# Designing a minibinder against a Lachnospiraceae glutaredoxin domain

The surface this binder covers has a largely hydrophobic centre, formed by a helix and its neighbouring loops. On one side lies a loop bearing a phenylalanine and a histidine, and charged residues dot the rim. The target is a glutaredoxin domain-containing protein from Lachnospiraceae, and the binder is a helical protein of 91 residues.

Target sequence: MNPAKPEVAEVFMNQELKLLTTFHCSKCKQVKKELMDAGISYVECPADEKSGIELVVKYRVMTAPALFIPESEESYRYITDFSEILKYIHENA

Starting binder: SEERKKRIEEFFNRLNIYTPAIISLVAEKSGPKLAEELMREKRELIEKEIKIDPELKEFLENLLRKLDKGDEKSLKEIDKDVKEKQKKIFN

The two are predicted to dock like this:
């Protein structure tokens, strides 16, 4: 009897960075370009879609772009300062 | 000017976070007091921009009138109006 399967499935749910974005956001486009150029996987979460709405409400993040970084299986820390987002990307490239 | 466009873009990006869906979900999960704070923040963002940018004044005053009506239809129209305005400015 091996119960390891549920633990593996739960780990996958928080493995990717998330980026909160809004409509017509040039800073968001720049962060996306920097992430792609660095080869860093992420999921875009527009604030007007379910995934973005959930981030805004759960973390009370009222600005975009905002980079959400996995902290545990079910939680993220976040960076809302544009310069700090770019610094994070460059440090992890 | 480029500096004005950057300020206006940041203003619209902030405003587009304060949607009826987000404020309603905050009211449900965190209570009506916090949702009222978010509605106040939305109003303050618009009022501040009116003082800074005379070219947007009439558009933004119309948004405030819809915000003051406060019914679901008027609040959803704000989101639509903002996106249409952004397309005109930033296309």
């Amino acid at each position: 009897m091996n119960p390891a399967k549920p633990e593996v499935a739960e780990v996958f749910m928080n493995q990717e960075l998330k980026l909160l974005t809004t409509f017509h956001c040039s800073k968001c486009k720049q962060v996306k370009k920097e992430l792609m150029d660095a080869g860093i996987s992420y999921v875009e979460c527009p604030a007007d879609e379910k995934s973005g709405i959930e981030l805004v409400v759960k973390y009370r993040v009222m600005t975009a772009p905002a980079l959400f970084i996995p902290e545990s299986e079910e939680s993220y820390r976040y960076i809302t300062d544009f310069s700090e987002i770019l610094k994070y990307i460059h440090e992890n490239a | 000017s480029e500096e004005r466009k950057k300020r206006i873009e940041e203003f619209f990006n902030r405003l587009n976070i304060y949607t009826p869906a987000i404020i309603s979900l905050v009211a449900e999960k965190s209570g009506p007091k916090l949702a009222e704070e978010l509605m106040r923040e939305k109003r303050e963002l618009i009022e501040k921009e009116i003082k800074i940018d005379p070219e947007l004044k009439e558009f933004l005053e119309n948004l405030l009138r819809k915000l003051d009506k406060g019914d679901e239809k008027s609040l959803k129209e704000i989101d639509k109006d903002v996106k249409e305005k952004q397309k005109k400015i930033f296309n």

All structures and binding effects here come from computation, with none measured in the laboratory. Each design is built on the current lead, the best so far, and compared with it.

## Helices 1 and 2 at the central patch

Q: Is E10D/I17R/I22M tolerated without loss of predicted affinity?

A: No, the predicted loss is large, and no reliable pose emerges. In the lead, binder I17 nestles among target T22, V56, M62 and T63, binder I22 meets target I53 and V56, and binder E10 only grazes target K27. A charged arginine in that central pocket is the likeliest cause, though the three substitutions are not separated.

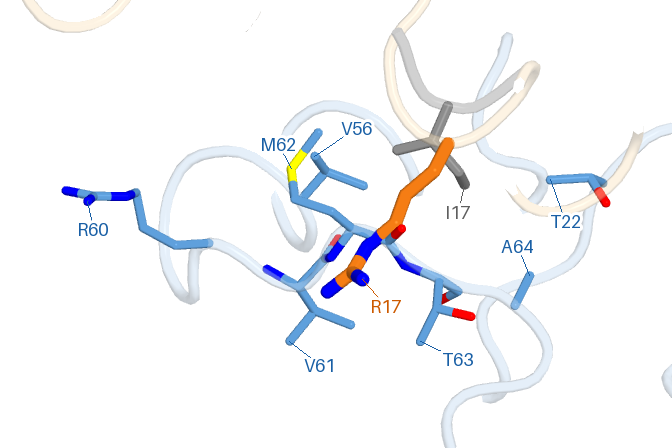
I17R, laid onto the earlier design's pose near target T22, V56, M62 and T63, with the old side chain gray, the new one orange and target residues blue. Each close-up shows one of several predicted models, with close polar atoms joined by dashes; the text goes by what most predictions agree on, which may be fewer bonds.

Q: Does N16T/L34I/L38I weaken or strengthen modelled binding?

A: It weakens it severely, leaving the pose uncertain. Binder N16, L34 and L38 originally rest against target T22, R60 and M62, respectively. All three replacements branch close to the backbone, which may suit these helical positions poorly.

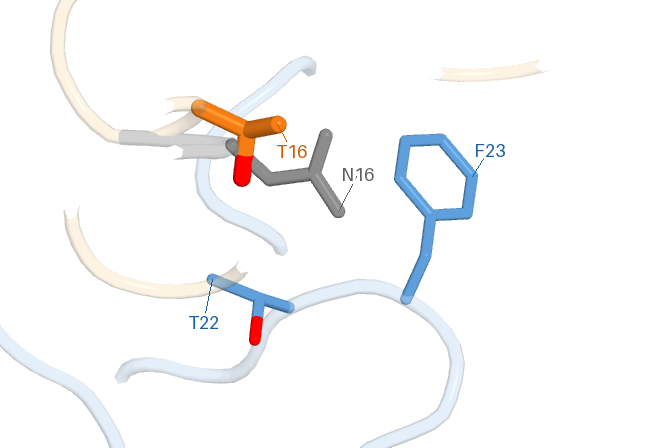
N16T beside target T22 and F23.

Q: Should L38A be avoided?

A: Yes, predicted binding drops steeply, again without a dependable pose. Binder L38 reaches from helix 2 to target M62. Alanine is probably too short to support that methionine or fill the space around it.

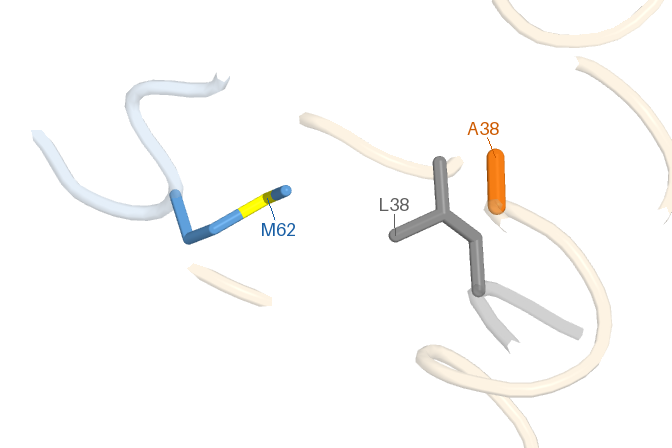
L38A beside target M62.

## Helix 4 and the target's F23 loop

Q: Is the Q86E variant predicted to bind more tightly than the current lead?

A: No, far less tightly. Binder Q86 lies against target F23 and hydrogen-bonds to its backbone, whereas glutamate only brushes target F23 and H24. The salt bridge from binder K83 to target D48 also disappears. Glutamate has a similar shape, but its charge and lack of a hydrogen-bond donor may unsettle this edge.

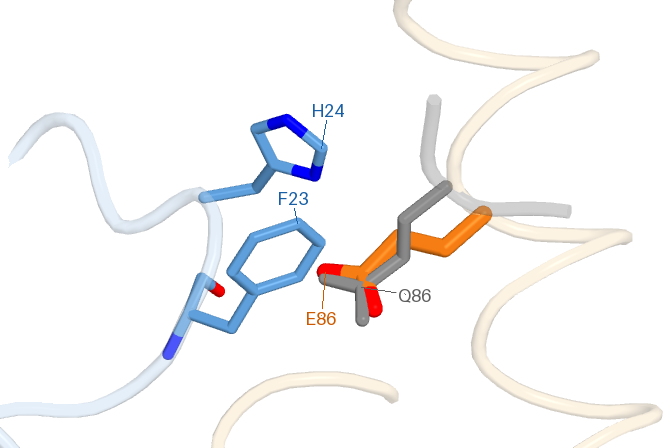
Q86E beside target F23 and H24.

Q: Is Q86H tolerated without loss of computed affinity?

A: No, computed affinity falls sharply. Histidine moves both the packing and the backbone hydrogen bond from target F23 to H24. Meanwhile binder E9 loses its packing against target S26, and binder N13 its hydrogen bond to target T22. Being able to hydrogen-bond seems insufficient here, and glutamine's particular geometry may matter.

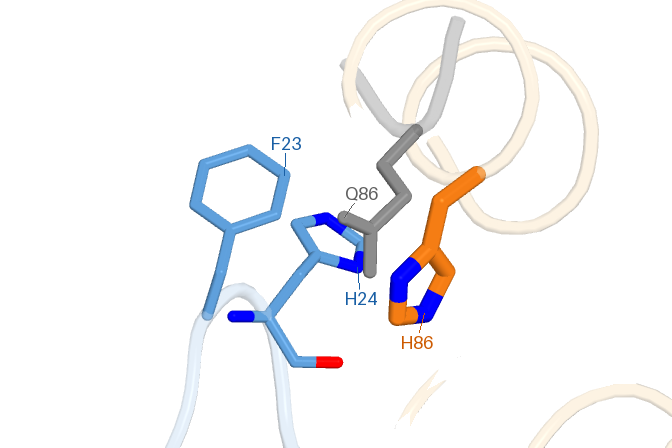
Q86H beside target F23 and H24.

## The rim of the interface

Q: Does E10S/N13T/L25M weaken or strengthen predicted binding?

A: It weakens it. Binder position 10 loses its faint touch on target K27, and T13 exchanges asparagine's hydrogen bond to target T22 and contact with C25 for packing against T22 and A64. Binder M25 reaches target I53 as well as V57, but binder Q86 loses its backbone hydrogen bond. The added packing apparently does not repay the lost polar contacts.

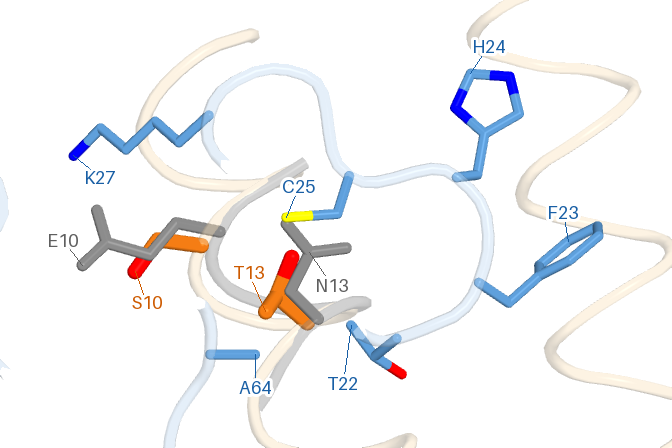
N13T and E10S near target T22, C25, K27 and A64.

Q: Should L34Q be avoided?

A: No, it boosts predicted binding and becomes the current lead. Leucine on helix 2 simply leans on target R60, while glutamine hydrogen-bonds to it. An arginine offers both a greasy stem and a polar tip, and engaging the polar part plausibly explains the gain.

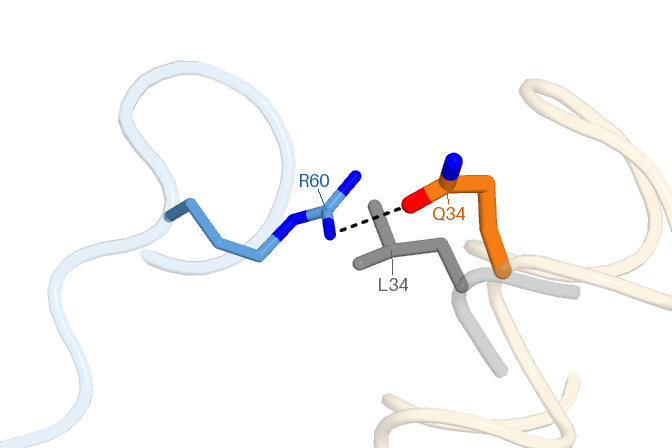
L34Q beside target R60.

Q: Does the E9N/N13W/L25F variant bind more tightly than the current lead in the model?

A: No, much less tightly. The shorter binder N9 gives up glutamate's hydrogen bonds to target S26. Binder W13 spreads across target C25, S26 and K27 and bonds to the H24 backbone, while binder F25 adds target I53. At target R60, a salt bridge from binder E41 appears as the Q34 hydrogen bond goes. A wealth of new contacts evidently need not mean a better fit.

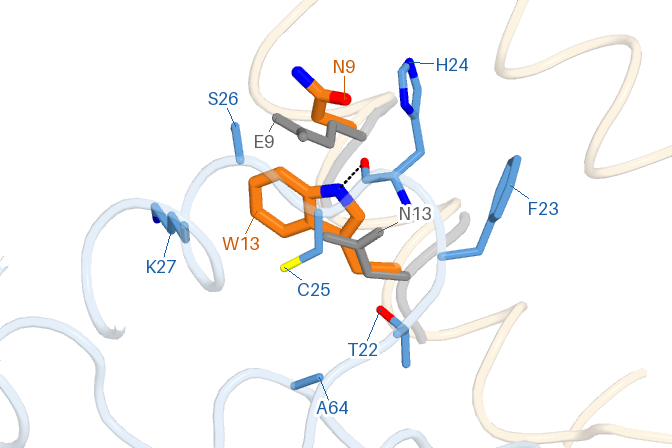
N13W and E9N along the target's T22 to K27 stretch, with A64.

Q: Is R14A/K29R/Q86P tolerated without loss of predicted affinity?

A: No, much of the predicted affinity is lost. Binder position 14 only skims target M62 before and after, R29 gains a salt bridge to target E54, and position 86 shifts from target F23 to H24. Proline tends to disrupt a helix, and other replacements of Q86 fare badly alone, so it is the natural suspect.

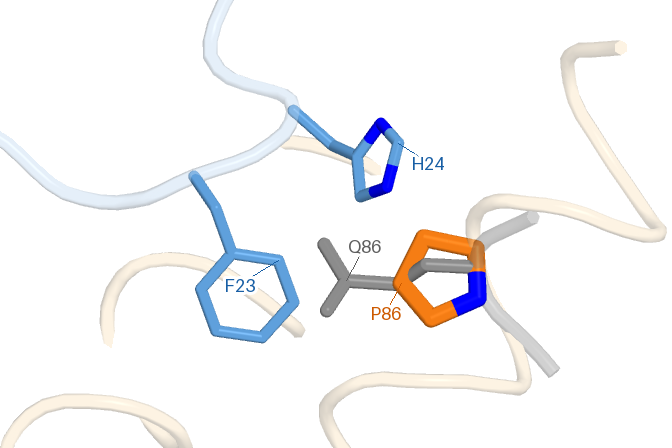
Q86P beside target F23 and H24.

Q: Does R14S/A21Y/K83S weaken or strengthen computed binding?

A: It weakens it greatly. Binder S14 gains a hydrogen bond to target T63, and binder Y21 settles against target I53. However, serine at binder position 83 keeps neither lysine's contact with target F23 nor its salt bridge to D48. Losing that double role may outweigh both gains.

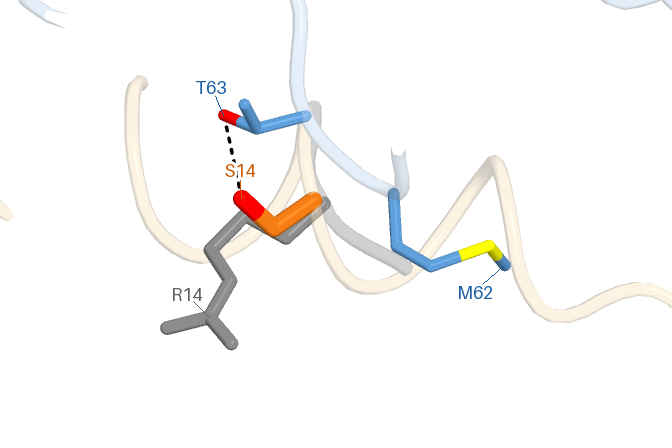
R14S beside target M62 and T63.

## The face around target M62

Q: Should N13L/Y18Q/L25M be avoided?

A: Yes, predicted binding drops heavily and no trustworthy pose remains. In the lead, binder N13 touches target C25, Y18 covers target M62, and L25 meets target V57. Replacing an aromatic ring with a polar amide could leave the methionine poorly covered, but the other substitutions may share the blame.

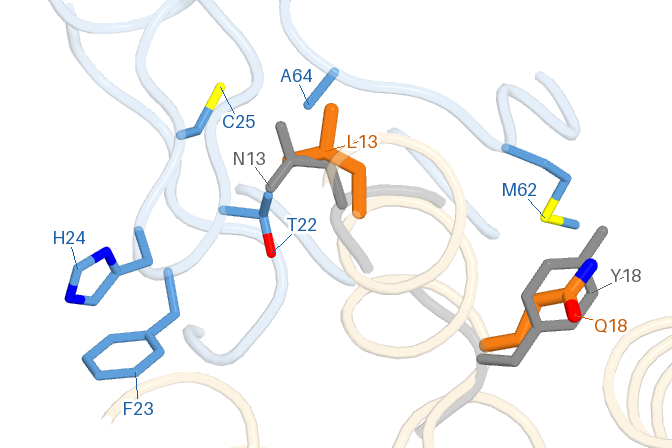
N13L and Y18Q near target T22, C25 and M62.

Q: Is the I17G/I22A/F90W variant expected to bind more tightly than the current lead?

A: No, far less tightly. Binder G17 and A22 scarcely reach the hydrophobic patch around target I53, V56 and M62 that the isoleucines cover. Binder W90 contacts target H24 just as phenylalanine does. The loss probably reflects an emptied centre, perhaps worsened by glycine loosening helix 1.

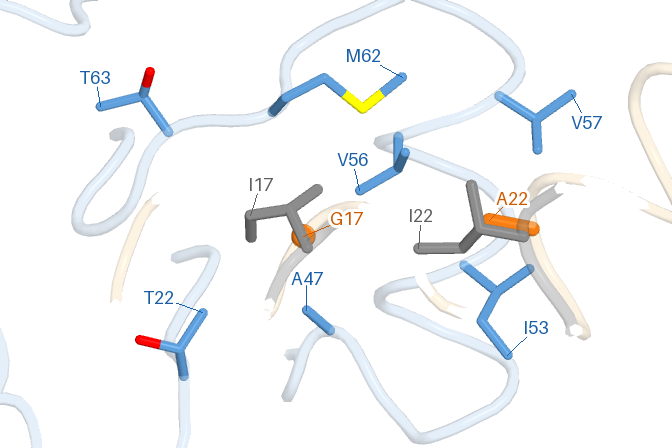
I17G and I22A facing target T22, I53, V56, V57 and M62.

Q: Is L38M tolerated without loss of modelled affinity?

A: No, modelled affinity declines. In this lead, binder L38 only lightly touches target R60 and M62. Methionine makes fuller contact with M62, and binder E41 gains a salt bridge to target R60, so the contacts do not explain the decline. Since alanine also fares poorly, leucine's shape may matter to the binder's own packing.

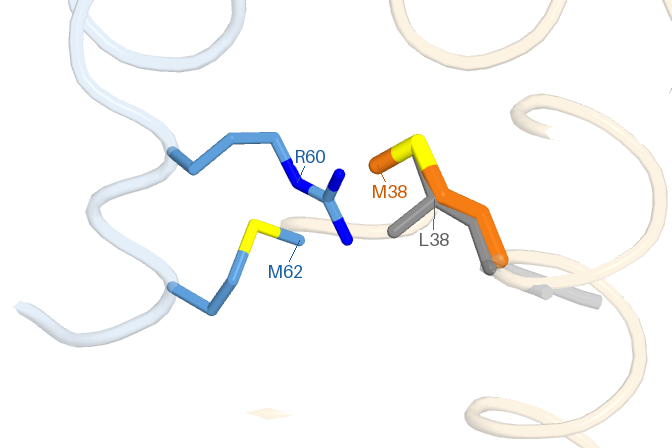
L38M beside target R60 and M62.

## Helix 2 and the seating of helix 1

Q: Does G31D/Q34L/E49F weaken or strengthen predicted binding?

A: It strengthens it, and this design becomes the current lead. Binder position 34 returns to leucine, trading its hydrogen bond to target R60 for packing, while positions 31 and 49 have no lasting target contact before or after. Binder I17 gains target A64 and binder P20 gains target A47 and D48, as binder I22 and V26 lose their packing. Helix 1 may be reseated indirectly, but no single substitution can be credited.

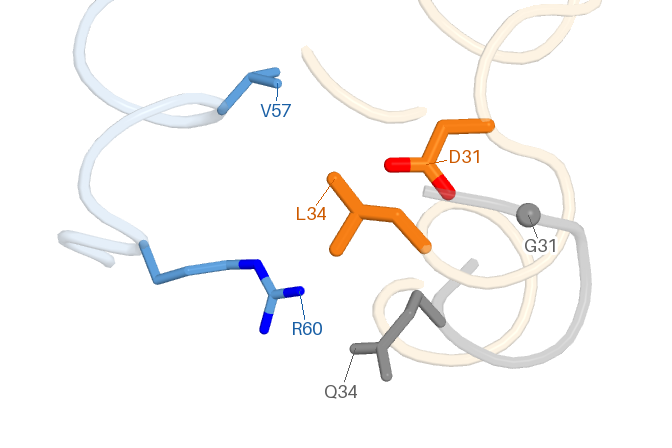
Q34L and G31D near target V57 and R60.

Q: Should A35L be avoided?

A: Not necessarily; it is predicted to be about neutral, and the lead keeps alanine. Neither side chain at this helix 2 position steadily contacts the target, so the extra bulk presumably has little to add.

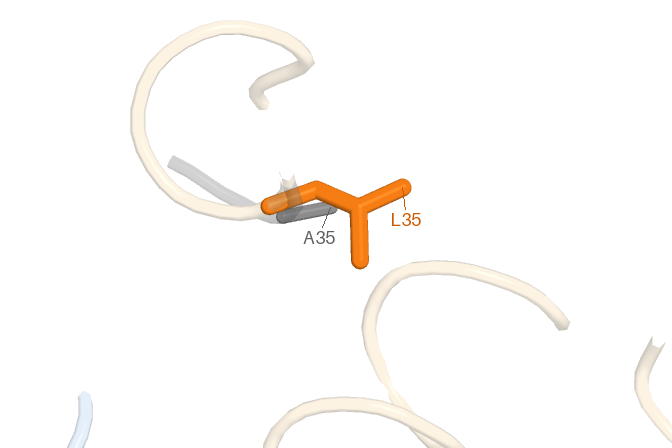
A35L, with no target residue close enough to be drawn.

Q: Is the E9Q/I17V/Y18F variant predicted to bind more tightly than the current lead?

A: No, less tightly. Binder Q9 still bonds to target S26 but switches its backbone partner to H24, the smaller V17 loses target A64, and F18 stays on target M62. Binder R14 loses its bond to the M62 backbone, and binder N13 and N16 lose packing, although A21 gains target V56. Together, these conservative substitutions seem to loosen helix 1.

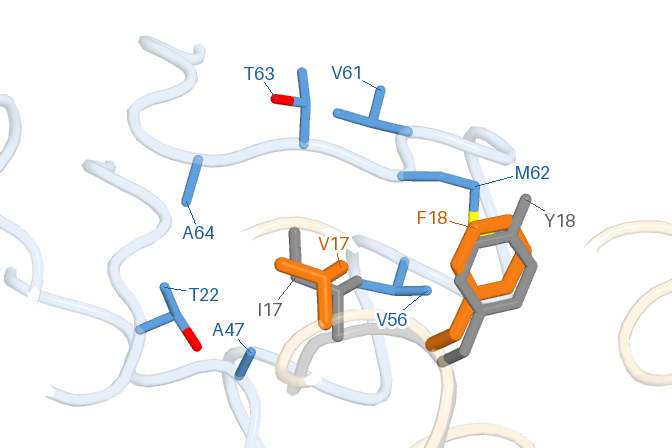
I17V and Y18F near target T22, V56, M62, T63 and A64.

## The contacts at target I53 and F23

Q: Is S24A/K42H/K87I tolerated without loss of predicted affinity?

A: Yes, predicted affinity even improves, making this the current lead. Binder position 24 stays against target I53, position 87 stays against target F23, and position 42 remains without steady contact. Alanine favors helices and suits a nonpolar neighbour, which might help, but the unchanged partners leave the cause open.

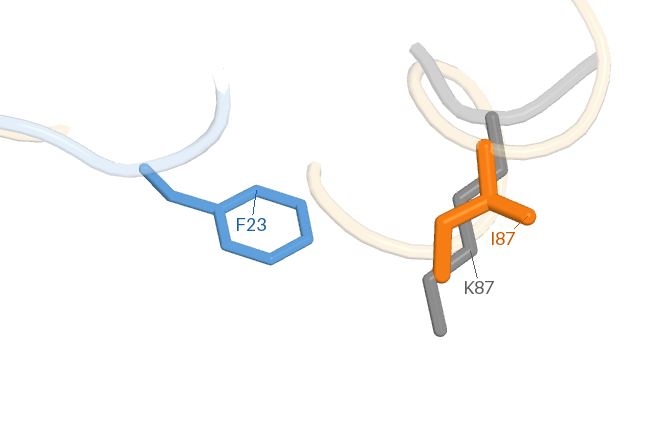
K87I beside target F23.

Q: Does I87K weaken or strengthen computed binding?

A: Neither; it holds about steady, and the lead keeps isoleucine. Both binder side chains lie against target F23, lysine presumably using its hydrocarbon stem. This reversal suggests that the preceding gain owes more to S24A, K42H or both.

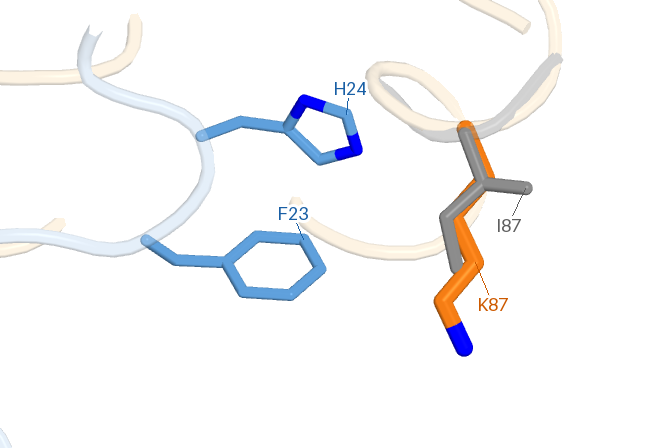
I87K beside target F23 and H24.

Q: Should N16I/I87F/F90N be avoided?

A: Yes, predicted binding drops a long way. Binder I16 keeps target T22 and N90 remains marginal at target H24, but F87 moves from target F23 to H24. Binder Q86 gains contacts with this loop, while binder R14, I17 and P20 lose theirs with target M62, A64 and A47, respectively. The larger ring may shift the binder, though it is not tested alone.

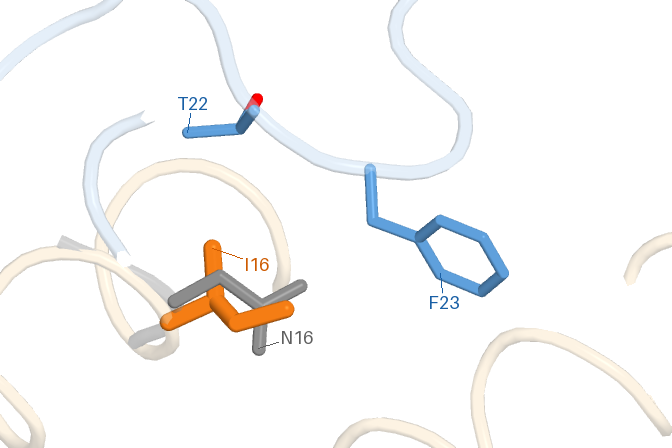
N16I beside target T22 and F23.

## What this target wants

The best design overall carries S24A/G31D/K42H/E49F/K87I. It is predicted to bind far better than the start, with a confidently modelled interface.

Final binder: SEERKKRIEEFFNRLNIYTPAIIALVAEKSDPKLAEELMREHRELIEKFIKIDPELKEFLENLLRKLDKGDEKSLKEIDKDVKEKQIKIFN

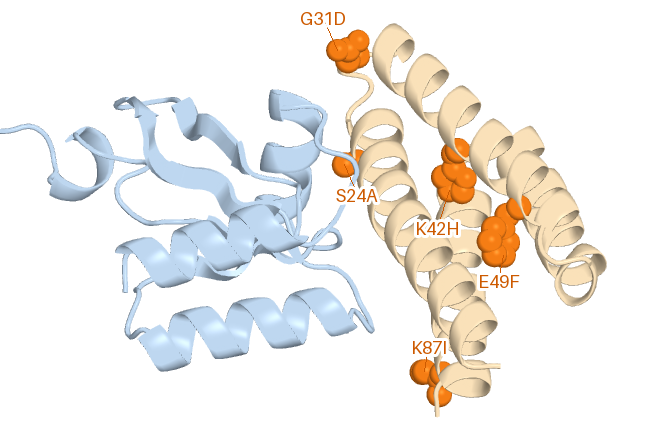
The final complex, with the target pale blue, the binder pale orange and side chains that differ from the start as orange spheres.

At the centre, the predictions favor a full-sized hydrophobic side chain at binder position 17, where isoleucine touches target T22, A47, V56, M62, T63 and A64. Binder Y18 covers target M62, while P20, A24 and L25 extend the nonpolar face towards target A47, I53 and V57. Leucine is preferred at binder position 38, even though its direct contact is light.

Around that centre, the favored design keeps well-placed polar groups: binder E9 bonds to target S26, E10 to K27, N13 to T22, R14 to the M62 backbone and K83 to D48. Support for these comes from combined substitutions and the modelled contacts. Target F23 is flanked by binder K83, Q86 and position 87, where isoleucine and lysine serve about equally. Beside target R60, either glutamine or leucine at binder position 34 features in an improved design.

The predictions argue most directly against replacing binder L38 with alanine or methionine, or Q86 with glutamate or histidine. Less directly, they discourage charging or shrinking position 17, shortening K83, and adding bulk that draws contacts towards target H24. They favor preserving the central fit and its polar border, with room for refinement at positions that never steadily touch the target.